# Nanobody interface review: a Chloroflexota glutaredoxin family protein

The nanobody covers a surface made mostly of loops, bordered by helical residues, on a glutaredoxin family protein from Chloroflexota. This surface includes an arginine-tyrosine-leucine stretch, a loop with adjacent prolines, and a patch around a cysteine. All structures and binding outcomes here come from computational prediction, not measurement.

Target sequence: MAQDHLVSGEASLTAMQVFVYSKPDCHLCDELKAELAVLQAEVDFTWVERNILEDPALYERFRYLIPVLEIPNGPLLYPPHDRGQLREALLAAQESGNTR

Starting nanobody: EVQLVESGGGLVQAGGSLRLFCAASGFTGSIDFAAWLRQAPGKRREWVAYIIIDGISNYADSVRDRFTISRDNAKNTVSLQMNSLKPEDTAIYFCAAADLDHFFYYGDPDSYDHWGQGTQVTVSS

Predicted complex (target, then binder):
């Protein structure tokens, strides 16, 4: 059970999980996470943050592009991030995951 | 020695178009990350667009849908098509690149490793 998200609240275990590729001391990464928190009121998802400094393959791939949002079975989104674009991508991925 | 040389700037009326070119030499292989930045009189240099070796590109909101960045890896050139130009687009436009293994942020001019000397774009009303 992924209980790291449940210390002060409850996350749905069936909610779509997306990935934020980031590093420490990254102002744009903080801004993306703030936008995602707002969007959680509209779309049922959670995110996991991956520090690219901890993985050479992630560093090589994303060092110029952080923060990157990865939506499983959906797009990779690169900065600058726009709330409308983020909303549309998250909604599209949720609808695809809801189809059987 | 790495060199970036811009061309294509000039004077154009509002609503017009220009295409800027950036010729790169002295790189071992293709440029990993290339960008256009611009500096209006009395203002700080600001990021306009970037393109990476894989062709992924993005734009500042003020130019989105009007400007298109592209690259030709075989010729080591980067270009910026600027349409629907406005007087506020008046600036010196700089080609810049990153290829060193340091921390990088596209919006910070100090993050770039190489710079051209710039080309003037003037948009009259």

Numbering runs sequentially along each chain, without an antibody scheme. Initially, the binder's CDR1 meets target Arg63 and Tyr64, while CDR2 lies against target Leu65 and the Tyr78-Pro79-Pro80 loop. CDR3 reaches from target Tyr64 to Lys23, Leu28 and Tyr59. Each step is compared with the reference, the best design up to that point.

## Around target Tyr64 and the proline loop

Step 1 combines A98S and L100I in CDR3, where Ala98 rests against target Tyr64 and Leu100 grazes Arg63 and Tyr64. The pair is predicted to be damaging. No reliable binding arrangement emerges, so contacts cannot show which mutation is responsible.

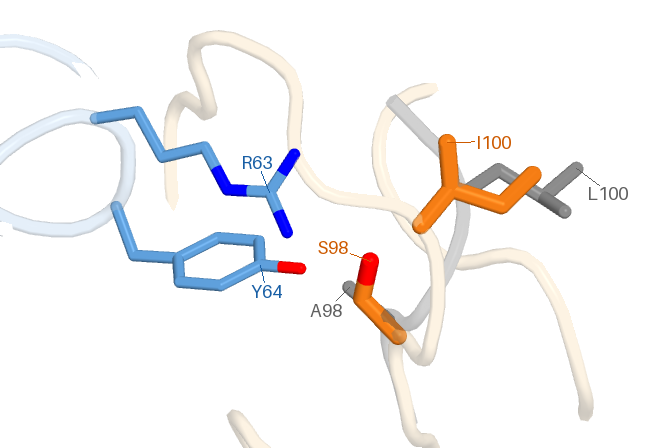
L100I and A98S are overlaid on the earlier design's pose, with old side chains gray, new ones orange, and target Arg63 and Tyr64 blue. In every panel, a dashed line is a polar contact in that particular model; the description keeps to bonds found in a majority of the models.

Step 2 makes N58L and D101R. Binder Asn58 hydrogen-bonds to the backbone of target Tyr78 and Pro79 and touches Pro79 and Pro80, while binder Asp101 hydrogen-bonds to target Tyr59. The predicted effect is severely damaging, and the complex is uncertain. Leucine's side chain cannot hydrogen-bond and arginine reverses a charge, so either could contribute.

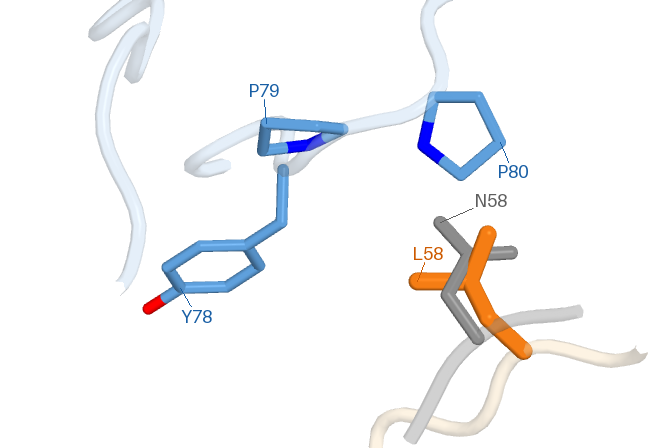
N58L is shown with target Tyr78, Pro79 and Pro80.

In step 3, I52F and F104I change binder Ile52, which contacts target Leu65, and binder Phe104, which contacts target Tyr64. Together they are predicted to be strongly damaging. The binder cannot be placed with confidence, though crowding at position 52 or loss of a flat ring at 104 is plausible.

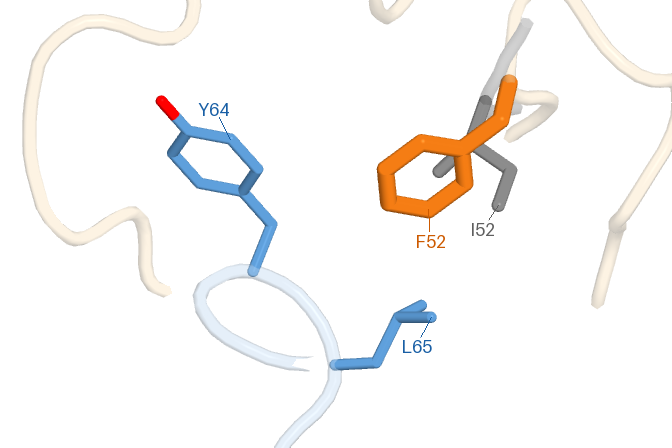
I52F appears beside target Tyr64 and Leu65.

Step 4 pairs Y50F with F103W. Tyr50 in CDR2 leans on target Leu65 and hydrogen-bonds to the backbone of Pro79; Phe103 in CDR3 lies against target Lys23. This combination is predicted to be highly damaging and yields no dependable pose. Both positions remain aromatic, suggesting that the missing hydroxyl, the larger ring, or both matter.

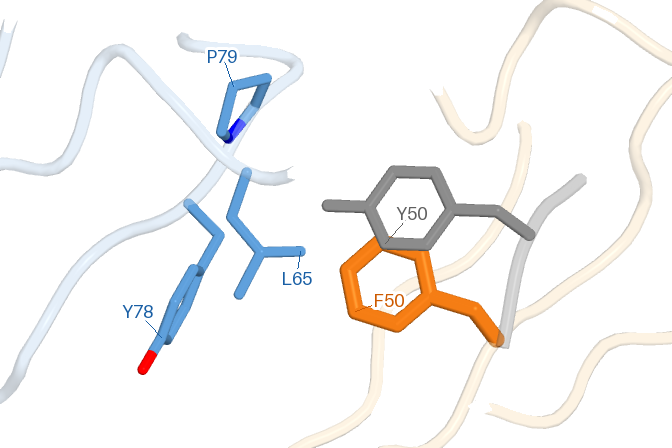
Y50F is drawn with target Leu65, Tyr78 and Pro79.

Step 5 applies Y50D and F103P to the same residues, the partners of target Leu65, Pro79 and Lys23. The prediction is again severely damaging, with the binding geometry unresolved. Both aromatic rings are gone, and proline may also distort the CDR3 backbone.

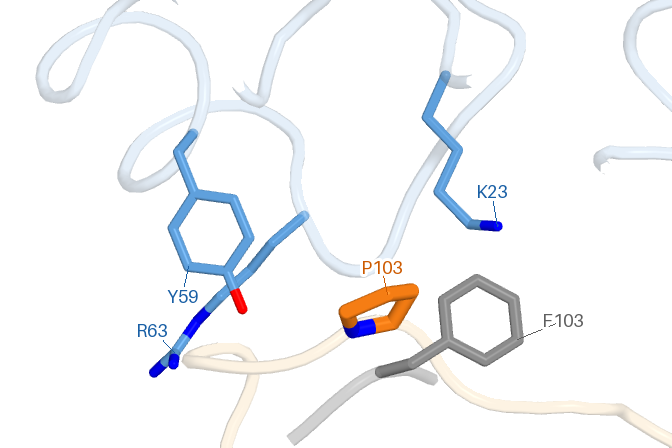
F103P is overlaid on the earlier design's pose near target Lys23, Tyr59 and Arg63.

Step 6 introduces F104W and Y106R in CDR3. Phe104 sits against target Tyr64, and Tyr106 spans target Leu28, Pro79 and Pro80. These mutations are predicted to be very damaging. No trustworthy complex is available, but arginine may suit that nonpolar patch poorly, and tryptophan may be too large.

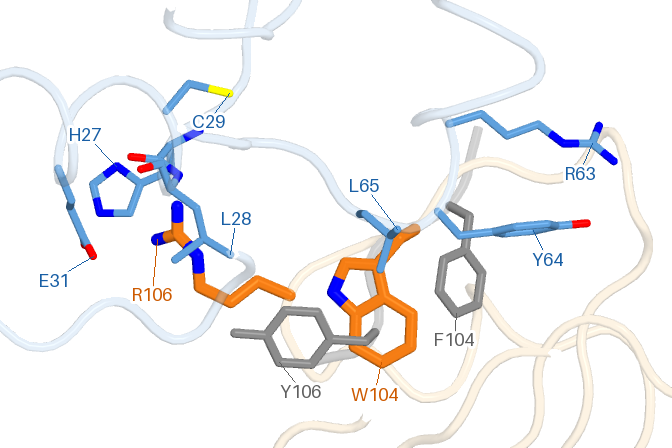
Y106R and F104W are overlaid on the earlier design's pose with target His27, Leu28, Cys29, Glu31, Arg63, Tyr64 and Leu65.

With I56W and A98M, step 7 enlarges the binder residues touching target Tyr78 and Tyr64, respectively. The change is predicted to be damaging, leaving the starting design as the reference. The variant's placement is too uncertain to reveal a cause.

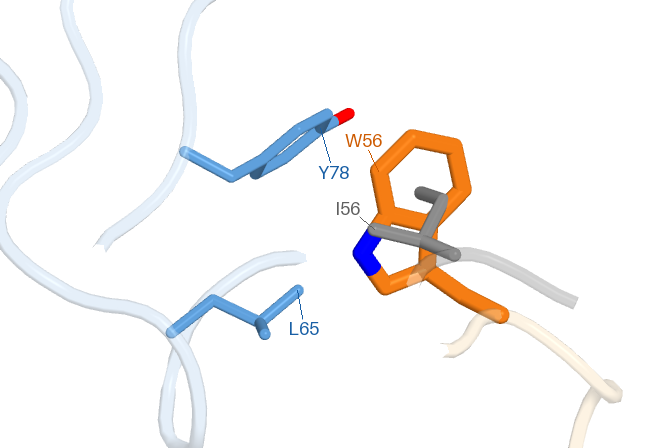
I56W is shown next to target Leu65 and Tyr78.

## CDR3 and the target's Arg63-Tyr64-Leu65 stretch

Step 8 makes L100G and G107D. Binder Leu100 only brushes target Arg63 and Tyr64, and binder Gly107 has no consistent partner. The pair is predicted to be strongly advantageous and becomes the reference.

The new contacts are slight: Gly100 skims target Tyr64, and Asp107 skims target Leu28. Elsewhere, binder Tyr105 gains a hydrogen bond to the backbone of target Asp25. These changes hardly explain so large a gain; CDR3 may settle more favorably, through either mutation or both.

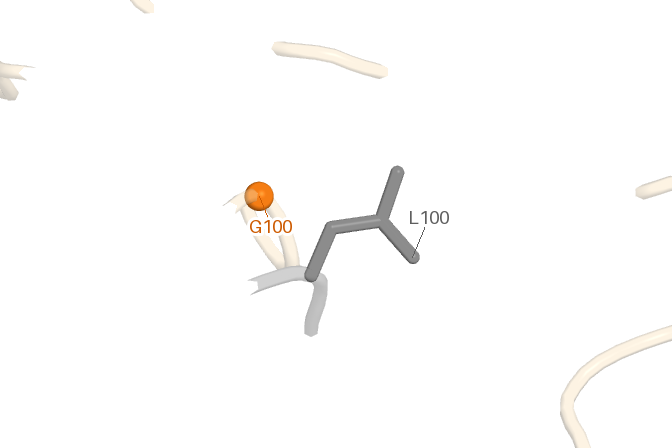
L100G is shown with no target residue close enough to be drawn.

Step 9 combines Y50L and D101E. Binder Tyr50 engages target Leu65 and the Pro79 backbone, while binder Asp101 hydrogen-bonds to target Tyr59. A strongly damaging effect is predicted, without a credible pose. Leucine cannot replace the tyrosine hydroxyl, and glutamate's extra length may misplace the carboxylate.

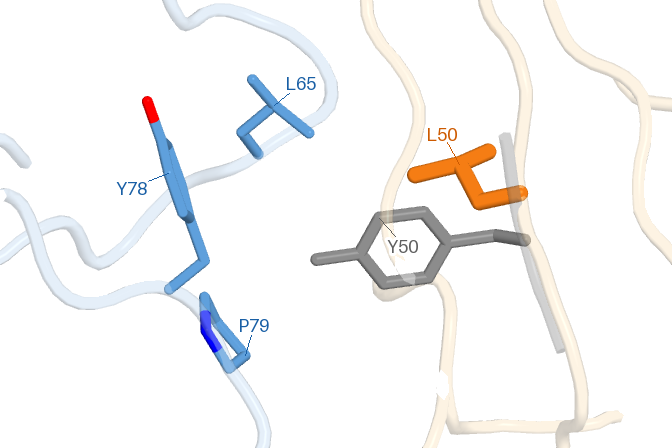
Y50L appears with target Leu65, Tyr78 and Pro79.

In step 10, I52T and F104H replace the binder isoleucine against target Leu65 and the phenylalanine against target Tyr64. This is predicted to be advantageous, and both mutations carry forward.

Thr52 and His104 retain those contacts, and His104 adds a backbone-to-backbone hydrogen bond with target Arg63. Binder Asp32 gains a hydrogen bond to target Tyr64, and binder Phe103 reaches target Ile66. Alongside steps 3 and 6, this suggests that a compact residue at 52 and a modest ring at 104 let the loops seat closely, although neither mutation is tested alone.

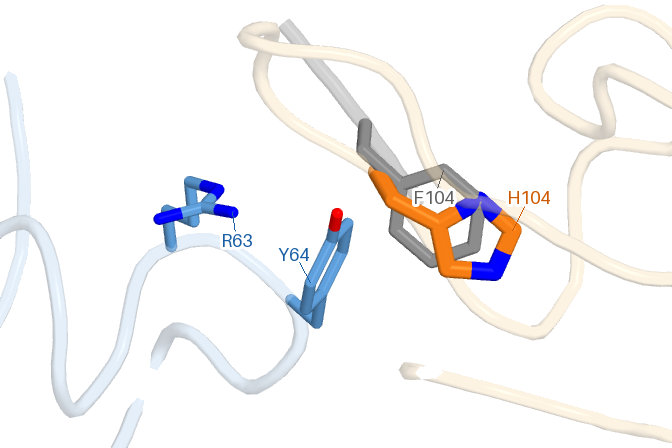
F104H is drawn beside target Arg63 and Tyr64.

Step 11 introduces A98L and G100E. In the current reference, binder Ala98 touches target Tyr64, and binder Gly100 hydrogen-bonds to that tyrosine through its backbone. The prediction is advantageous, making this variant the reference.

Leu98 and Glu100 preserve both interactions. Binder Asp101 now also nestles against target Tyr59, while binder Asp32 loses its hydrogen bond and packing with target Tyr64, and binder Ile56 loses contact with target Leu65. Leucine may cover the tyrosine ring better than alanine, but its contribution cannot be separated from glutamate's.

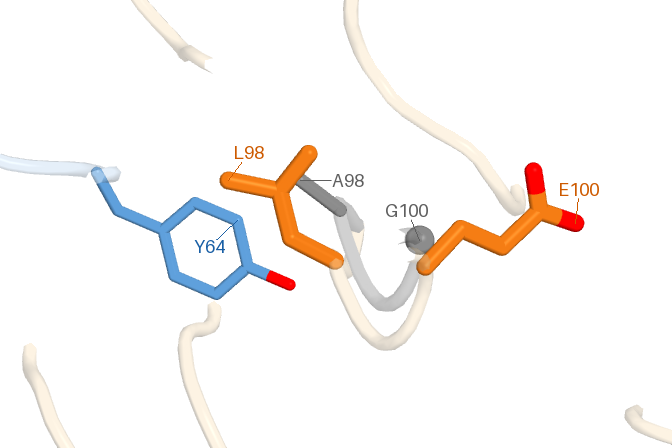
G100E and A98L are shown with target Tyr64.

## The target's Lys23 side and the proline loop

Step 12 pairs I56V with F103E. Binder Ile56 contacts target Tyr78, and binder Phe103 by now sits among target Lys23, Ile52, Leu53, Tyr59, Arg63 and Ile66. The mutations are predicted to be damaging and are not kept.

Val56 still reaches Tyr78. Glu103 and the backbone of binder His102 form hydrogen bonds to target Tyr59, but binder Asp101 stops packing there, and position 103 loses target Ile52, Arg63 and Ile66. The new polar bonds probably fail to repay the lost hydrophobic burial.

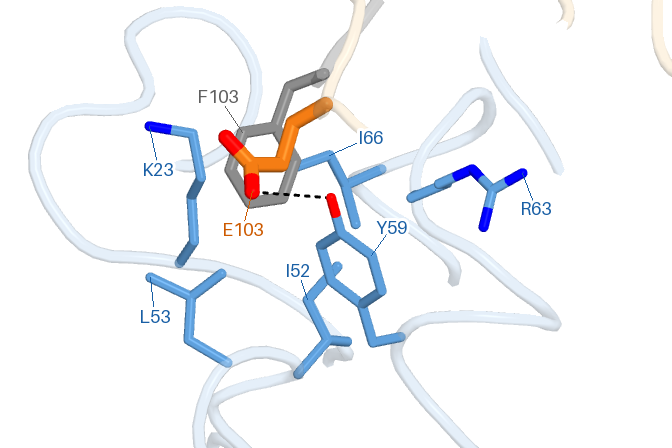
F103E is shown among target Lys23, Ile52, Leu53, Tyr59, Arg63 and Ile66.

Step 13 makes N58W and Y105R. Binder Asn58 bonds to the backbone of target Tyr78 and Pro79 and touches Pro80. Binder Tyr105 hydrogen-bonds to target Lys23 and covers Cys26, His27, Leu28 and Ile66. The pair is predicted to be severely damaging, and no convincing complex results. Tryptophan may disrupt the backbone bonding, while arginine would bring positive charge near Lys23.

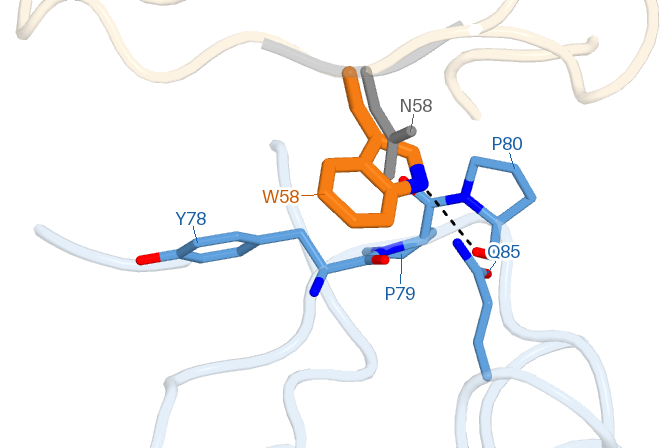
N58W appears with target Tyr78, Pro79, Pro80 and Gln85.

Step 14 combines F33Y, at a CDR1 residue touching target Tyr64, with Y105E, at the tyrosine spanning target Lys23 and the Cys26 patch. These are predicted to be tolerated, with essentially no change, so the reference stays. Tyr33 keeps its contact, whereas Glu105 retains only target Leu28. The contacts do not explain the neutral result; Tyr105 may be dispensable, or the mutations may offset each other.

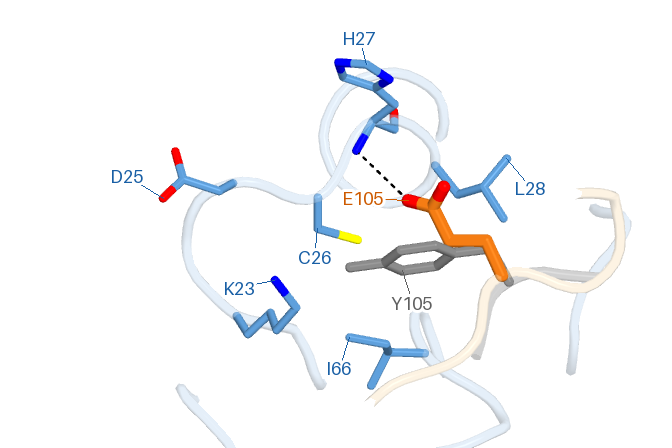
Y105E is drawn with target Lys23, Asp25, Cys26, His27, Leu28 and Ile66.

In step 15, D99E changes a binder residue that grazes target Tyr64, and F103Y alters the ring lodged between target Lys23, Ile52, Ile66 and their neighbors. The predicted outcome is strongly damaging.

Glu99 has no stable contact, and Tyr103 keeps only target Lys23, Leu53 and Tyr59. Binder His104 loses its backbone bond to target Arg63, and binder Asp101 and Tyr105 stop packing against target Tyr59 and Ile66, respectively. Binder Asp32 and Ile56 regain their packing on target Tyr64 and Leu65. The added hydroxyl may fit the pocket poorly and shift CDR3, though D99E could contribute.

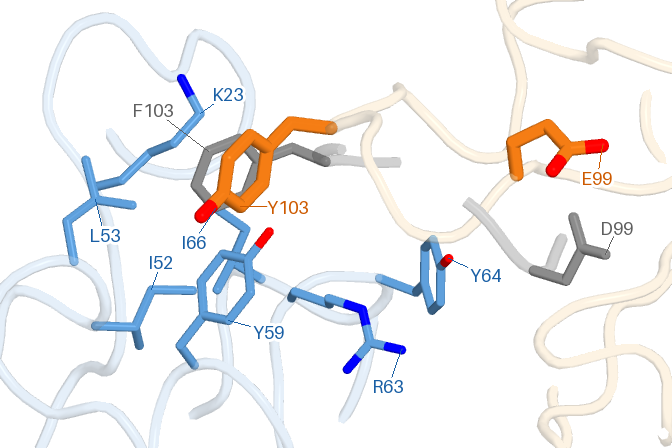
F103Y and D99E are shown with target Lys23, Ile52, Leu53, Tyr59, Arg63, Tyr64 and Ile66.

Step 16 makes Y50F and Y59G in CDR2. Tyr50 contacts target Leu65 and bonds to the Pro79 backbone, while the binder's own Tyr59 lightly touches target Pro80. This pair is predicted to be highly damaging.

Phe50 still meets Leu65 but lacks the hydrogen bond. Binder Asn58 and His104 lose their bonds to the backbones of target Tyr78 and Arg63, and binder Tyr105 leaves target Ile66, although binder Asp32 and Ile56 again recover packing. The hydroxyl probably helps align the interface, consistent with every Tyr50 replacement tried, but glycine could also loosen CDR2.

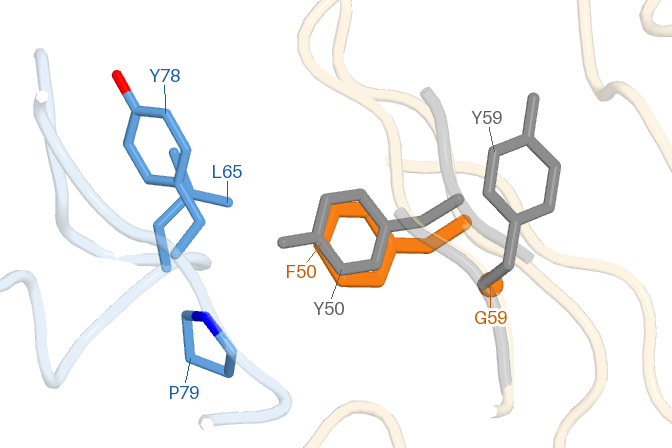
Y50F and Y59G appear with target Leu65, Tyr78 and Pro79.

## The interface as a whole

The best design is the reference from step 11, carrying I52T, A98L, L100E, F104H and G107D relative to the start. Its predicted binding is far better than the starting nanobody's, and its interface is modelled with confidence.

Final nanobody: EVQLVESGGGLVQAGGSLRLFCAASGFTGSIDFAAWLRQAPGKRREWVAYITIDGISNYADSVRDRFTISRDNAKNTVSLQMNSLKPEDTAIYFCAALDEDHFHYYDDPDSYDHWGQGTQVTVSS

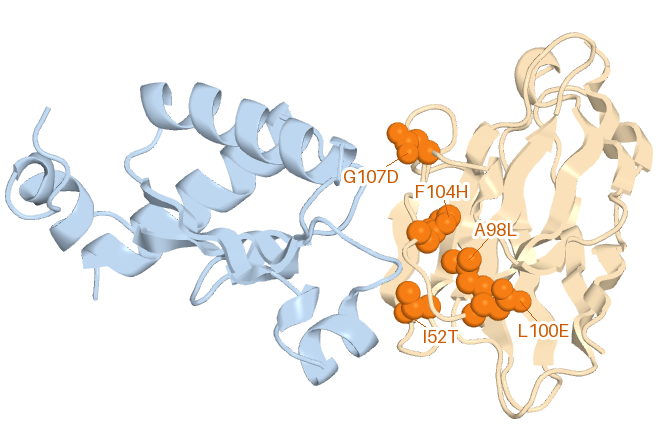
The whole final complex shows the target in pale blue and the binder in pale orange, with side chains that differ from the start as orange spheres.

Because mutations come in pairs, preferences at individual positions remain inferences. At the target's proline loop, the predictions favor binder Tyr50 and Asn58 for hydrogen bonds to exposed backbone, supported by aromatic packing from Trp47 and Tyr106. The pocket beside target Lys23 and Ile66 appears to prefer phenylalanine at binder position 103.

Around target Tyr64 and Leu65, the favored binder combination is nonpolar Leu98, a small ring at His104, an aromatic at 33 and compact Thr52. Polar contacts complete the modelled interface: binder Glu100 bonds to target Tyr64 through its backbone, Asp101 engages target Tyr59 and forms a salt bridge with Arg63, and Asp107 hydrogen-bonds to target His27.

The predictions leave some latitude at binder positions 33 and 105. They disfavor variants that replace Tyr50, Asn58, Asp101 or Phe103, put bulkier aromatics at 52, 56 or 104, or introduce arginine at 101, 105 or 106.